# Interface mutations in a minibinder against the thrombopoietin receptor

Target sequence, annotated as thrombopoietin receptor: MKTKADLDAIIPTLVELIRNNDHEIGESYYEQDEDGWGRCDDSTTNYLCYEEDGWLIEVTYECCGEWDNDPGDYWTPPSCDLRRAWGEVTEITATHYDEDIDEESEFSEEDVNKLWIALDEELKDIA

Starting binder sequence: MTMAARYRIYKRAGGKLSKDEFERRFNAEAAEWIERARAERRERKGSTKPFHKSRIRKIAAEAFKEFIRRLQ

Predicted complex (target, then binder):
């Protein structure tokens, strides 16, 4: 009797992996328009892939920063400093491949959602 | 994603190239996608900062999805 792969069992591992991932946090910059210089804050798309023991888990997430920006004046150039950063998961793909029987398994929406919530919690404060 | 996993998926999707040929072609295409992304950021934001690994890996993942899509 074969045992079905259990996504819950690897959640702690994935939480540790995303915690240590090399996040790219959205940049703050100034651009000029008709009203003068304005601040723009971007988010950036990030990615984590877990691939062990038949698992293939792909997580896409967006990372944002809250920046302390000084728009400057005639004498002082603009500056910006990162106050904090956070992320939000936007996509999870999870499969398990059992090479003994050449079979790929998918997971319930409930199981994937547990992982989604755990990763979102970990991403709340990343800088 | 390791190249081994990419090749396994490629073969299951009906790919015909050897492992070495697949790796060479996919690496070349992924490099093009990464360079295009760098050029767009440079043009739109003026930034020449290198991408973090997580961003590069996302670009490579998207390049791989397109590589597989073209088989079908």

Every structure and outcome reported here reflects a computational prediction of the interface, and none was measured in the laboratory.

## Helix 3, its preceding loop and the N-terminus

The mutation R57F made predicted binding weaker. In helix 3 of the binder, R57 had rested against target Y47, whereas the variant could not be placed reliably on the target. Although phenylalanine can stack with tyrosine, this site may need the flexibility or charge of arginine. The starting design remained the template, the best design so far and the basis for the next variant.

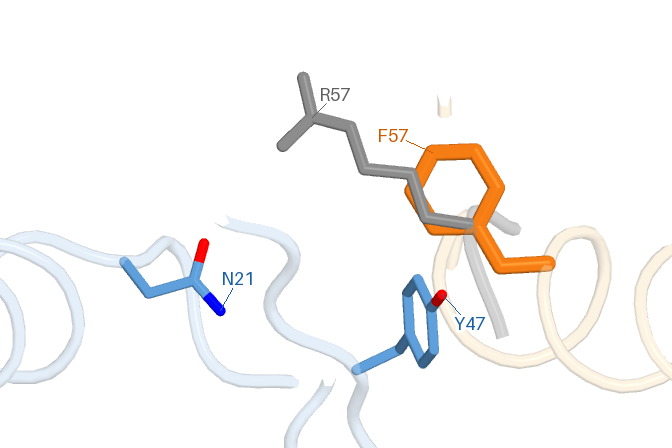
R57F near target N21 and Y47, with the old side chain in gray, the new one in orange and target residues in blue. These views use one predicted model apiece and draw its polar contacts as dashes; a bond that most other predictions lack is treated as absent in the text.

Carrying F51I, the design was predicted to be a weaker binder than the template. F51, in the loop before helix 3, had only grazed target E24, yet its replacement left the binding mode uncertain. So marginal a contact did not explain the result, and the ring may instead have supported the loop's shape. F51 was retained.

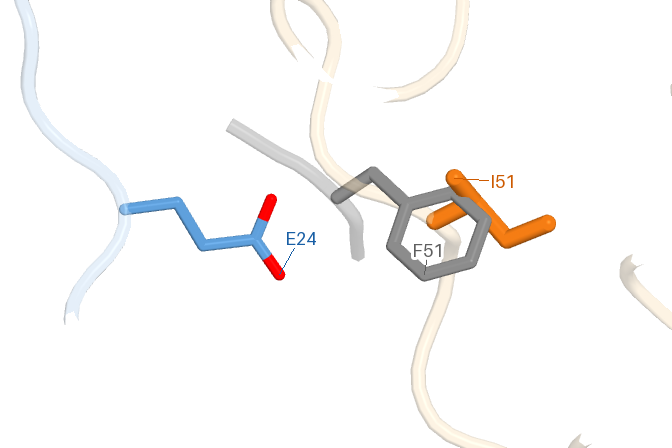
F51I beside target E24.

The computed effect of T2S on binding was favorable. In the binder's N-terminal loop, threonine had packed against target E51 and hydrogen-bonded to it through both backbone and side chain. Serine preserved the bonds without the packing, suggesting that the hydroxyl was useful and the methyl group dispensable. This variant became the template.

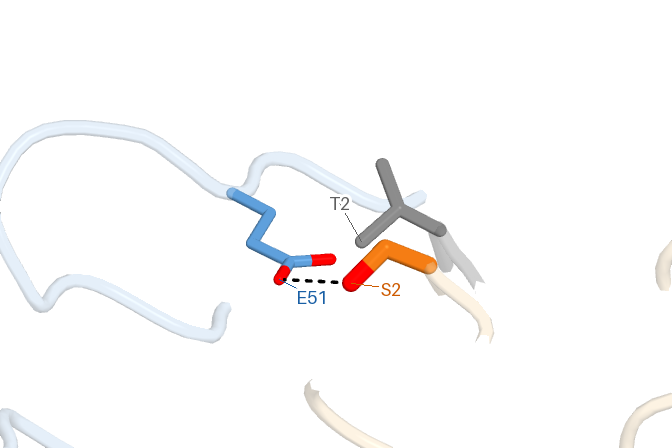
T2S beside target E51.

Following K53L, modelled binding was reduced. This helix 3 position kept its backbone hydrogen bond to target D22, but contacts changed elsewhere. Binder H52 lost its backbone bond to target E24, R44 replaced R41 as the salt-bridge partner of E24, and binder M1 and I9 met target C49 and L56, respectively. Lysine may suit the acidic surroundings better than leucine, and it was kept.

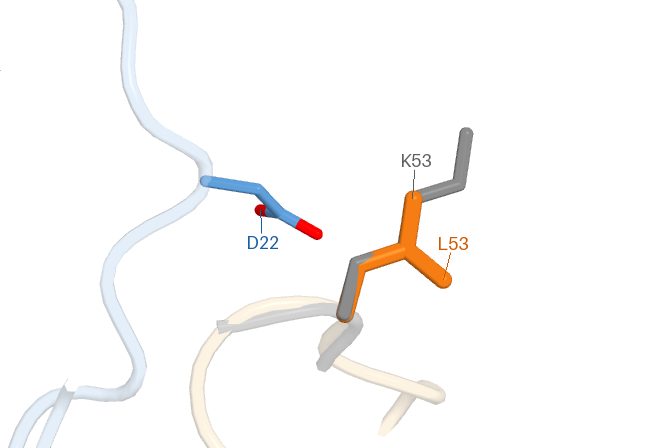
K53L beside target D22.

The mutations S2N, H52A and K58Y were then made together, and the predicted outcome was a large improvement. N2 maintained the hydrogen bonds to target E51 and added packing. In the loop, A52 gave up histidine's hydrogen bonds to target D22 and H23, but still lay against D22 and E24 and kept its backbone bond to E24. On helix 3, Y58 covered target T45, Y47 and T60 as lysine had, without the hydrogen bond to T60.

Binder M1, R44 and K53 also gained contacts with target E51, Y29 and D22, respectively. A broad aromatic ring plausibly suited the strand surface, although this comparison alone could not apportion the gain. All three mutations entered the template.

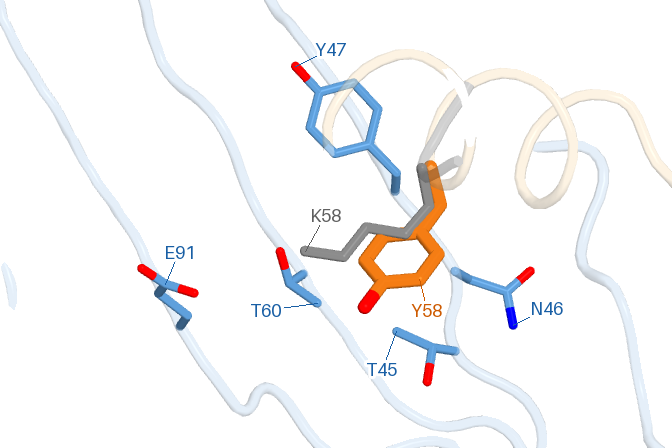
K58Y among target T45, N46, Y47, T60 and E91.

N2S made computed binding stronger and was carried forward. Serine again held the hydrogen bonds to target E51, while packing on that residue by binder positions 1 and 2 disappeared. Having outperformed both threonine and asparagine, serine appeared to offer the necessary polar group with less bulk.

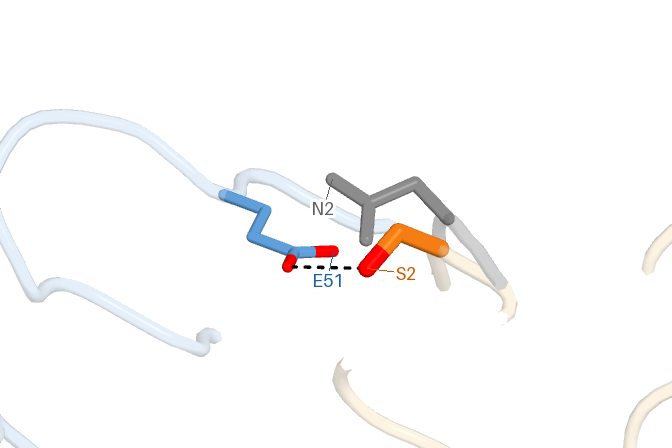
N2S beside target E51.

## Helix 3 along the target strands

With S54R, the binder was expected to bind far more weakly than the template. S54, in helix 3, had fitted against target N46 and hydrogen-bonded to it and to the backbone of Y47, while its own backbone bonded to that of target D22. Arginine instead formed salt bridges with target D22 and E24, and the binder shifted. Despite new contacts from binder R8 and R55, the bridges from R41 and K45 to target E24 and D42 were lost. The site probably lacked room for a long side chain, even one of complementary charge, and S54 stayed.

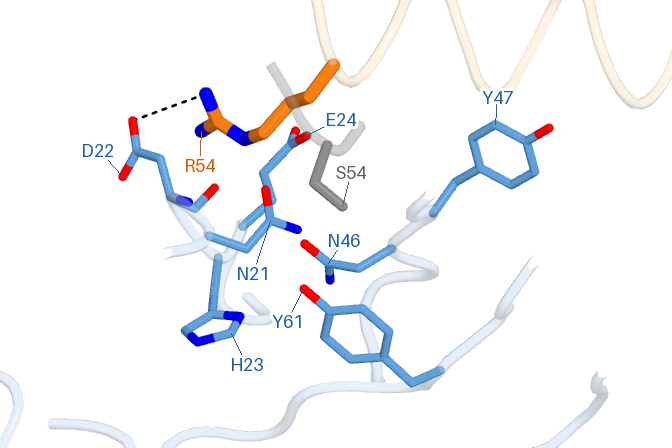
S54R among target N21, D22, H23, E24, N46, Y47 and Y61.

The reversion Y58K was strongly unfavorable in the prediction and was discarded. Lysine still touched target T45, Y47 and T60 and recovered its hydrogen bond to T60, but binder R55 lost its bond to the backbone of T45. By isolating position 58, this variant showed that tyrosine mattered in its own right, perhaps because its ring seated helix 3 more firmly on the strands.

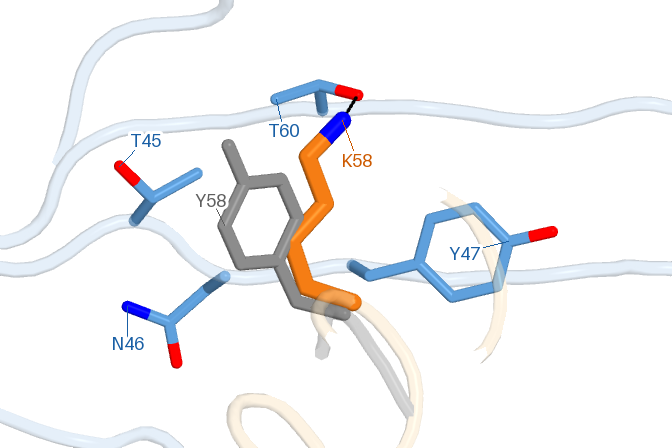
Y58K among target T45, N46, Y47 and T60.

After R12G, A52L and S54V were introduced together, predicted binding was greatly reduced, and no dependable binding mode emerged. In the template, R12 on helix 1 had formed a salt bridge with target E104, A52 had sat against target D22 and E24, and S54 had bonded to target N46 and Y47. Glycine removed a charge, leucine added bulk, and valine removed a hydroxyl. Any of these could have been responsible, and none was adopted.

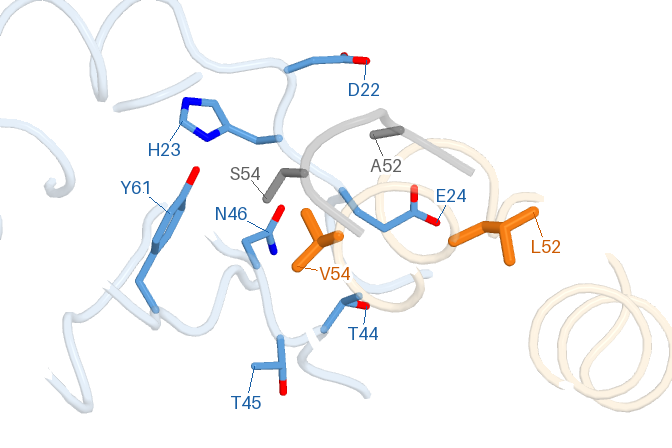
S54V and A52L laid onto the template's pose, near target D22, H23, E24, T44, T45, N46 and Y61.

The binder next received R55M, and the result was a steep decline in modelled binding. On helix 3, arginine had contacted target E24 and T44 and hydrogen-bonded to the backbone of T45. Methionine, whose side chain cannot donate such a bond, kept only the E24 contact. A new salt bridge between binder R41 and target E27 apparently did not compensate, and the template was unchanged.

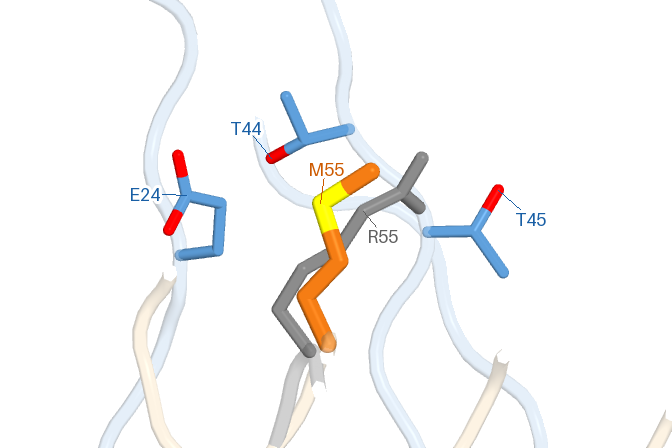
R55M near target E24, T44 and T45.

Together, N27S, A52S and A61K weakened predicted binding and were set aside. Binder position 27, in helix 2, had no persistent target contact with either side chain. S52 added hydrogen bonds to target D22 and E24, and K61 on helix 3 leaned on target Y47 as alanine had. These contacts did not account for the decline. Burying a hydroxyl, crowding Y47 or disturbing helix 2 were all possible costs.

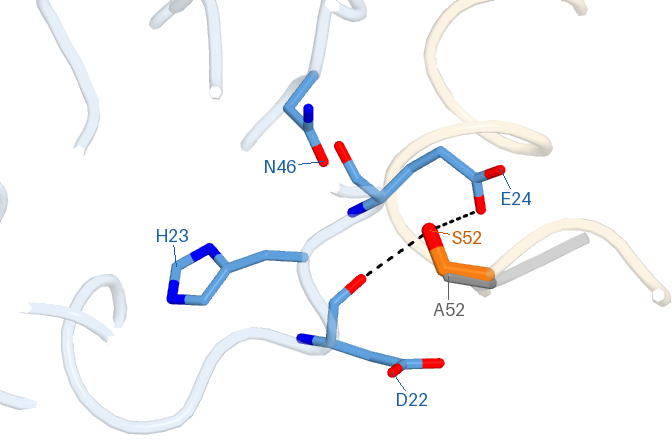
A52S near target D22, H23, E24 and N46.

## Helix 2 and the edges of the interface

Bearing M1Y, R41Y and S54L, the design was computed to be a much weaker binder than the template. Previously, the N-terminal M1 had touched target L56, R41 on helix 2 had paired with target E24, and S54 had nestled against target N46. The variant's position on the target was unresolved, and it was dropped. Enlarging position 54 was a plausible cause, consistent with the arginine and valine variants, but neither new tyrosine could be excluded.

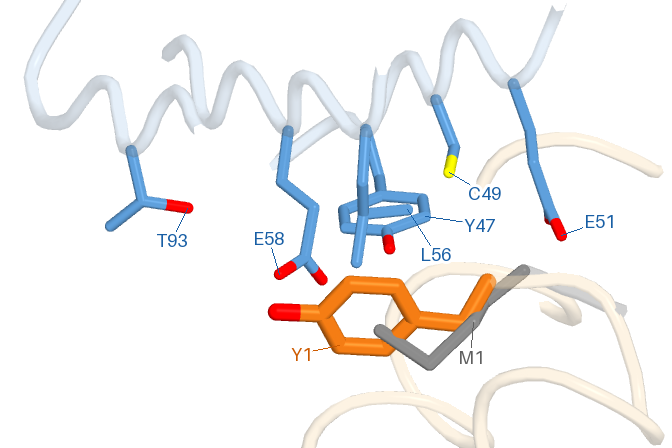
M1Y laid onto the template's pose, near target Y47, C49, E51, L56, E58 and T93.

K45I had essentially no effect on predicted binding. This helix 2 residue exchanged a salt bridge with target D42 for packing against target E27. Either the bridge contributed little, as is common for solvent-exposed ion pairs, or the new contact offset its loss. The template kept K45.

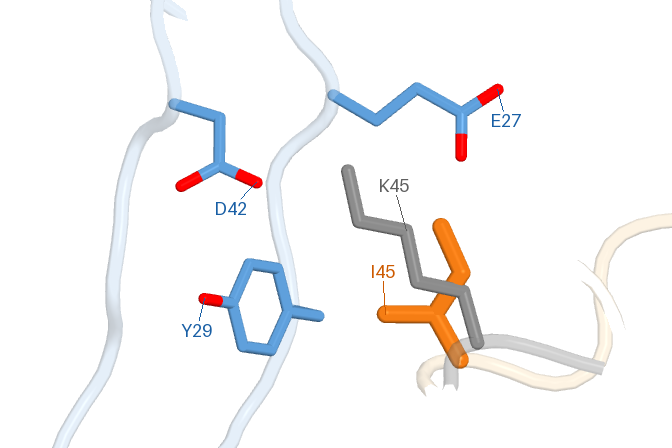
K45I near target E27, Y29 and D42.

Following R41K, computed binding was practically unaltered. Lysine reproduced the salt bridge from helix 2 to target E24, suggesting that either positive side chain could serve. With no advantage gained, R41 remained.

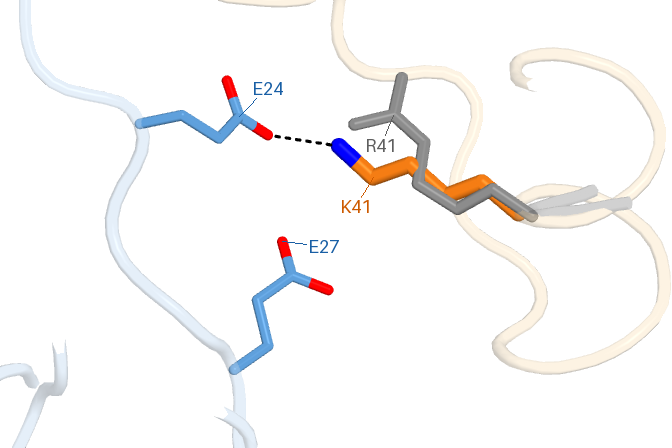
R41K near target E24 and E27.

The mutation R44H was made in helix 2, with no appreciable change in expected binding. Arginine had only brushed target D42, and histidine found no lasting partner. The salt bridge between binder R12 and target E104 also disappeared, implying that it too was of modest importance. The mutation was not carried forward.

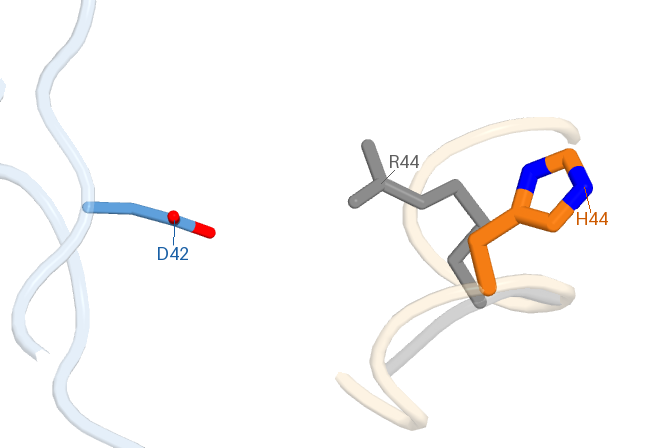
R44H beside target D42.

K45H left predicted binding about the same. Histidine replaced the salt bridge to target D42 with a hydrogen bond and lay against target E27 and Y29. As with isoleucine, the result suggested that this position did not require a positive charge. The template was retained.

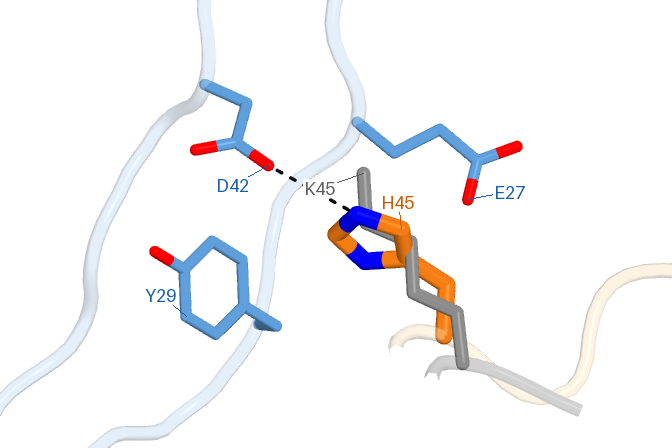
K45H near target E27, Y29 and D42.

## The interface as a whole

The best design differed from the start by T2S, H52A and K58Y. It was predicted to bind far better, and its interface was modelled with confidence.

Final binder sequence: MSMAARYRIYKRAGGKLSKDEFERRFNAEAAEWIERARAERRERKGSTKPFAKSRIRYIAAEAFKEFIRRLQ

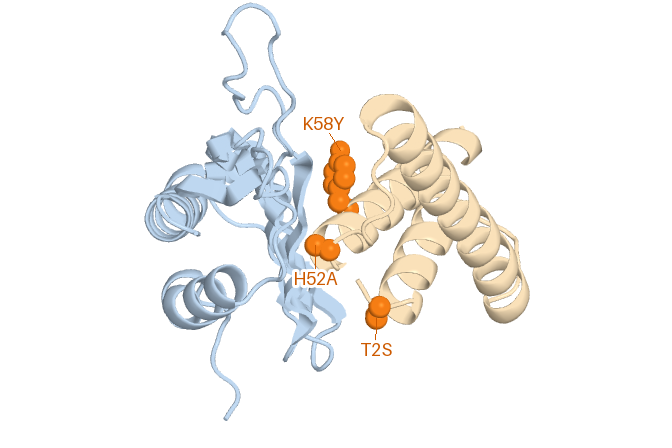
The final complex, with the target in pale blue, the binder in pale orange and side chains that differ from the start as orange spheres.

The predictions favored an interface carried by binder helix 3, lying across the target's T44 to Y47 strand and the acidic loop containing D22 and E24. They preferred tyrosine at position 58 to cover target T45, Y47 and T60, a small hydrogen-bonding serine at 54, and arginine at both 55 and 57 to reach the T45 backbone and the Y47 ring, respectively. Around this core, the preferred binder residues were lysine at 53, phenylalanine at 51 and serine at 2, facing target E51. Alanine at 52 belonged to the best combination, although its contribution was never isolated.

Binder positions 41, 44 and 45 on helix 2 tolerated the single mutations tried, without benefit. The predictions argued against enlarging position 54, returning 58 to lysine, or replacing the basic residues at 53, 55 and 57 with hydrophobic ones. A new hydrogen bond or salt bridge did not by itself improve modelled binding, which appeared to depend more on how closely helix 3 fitted the target.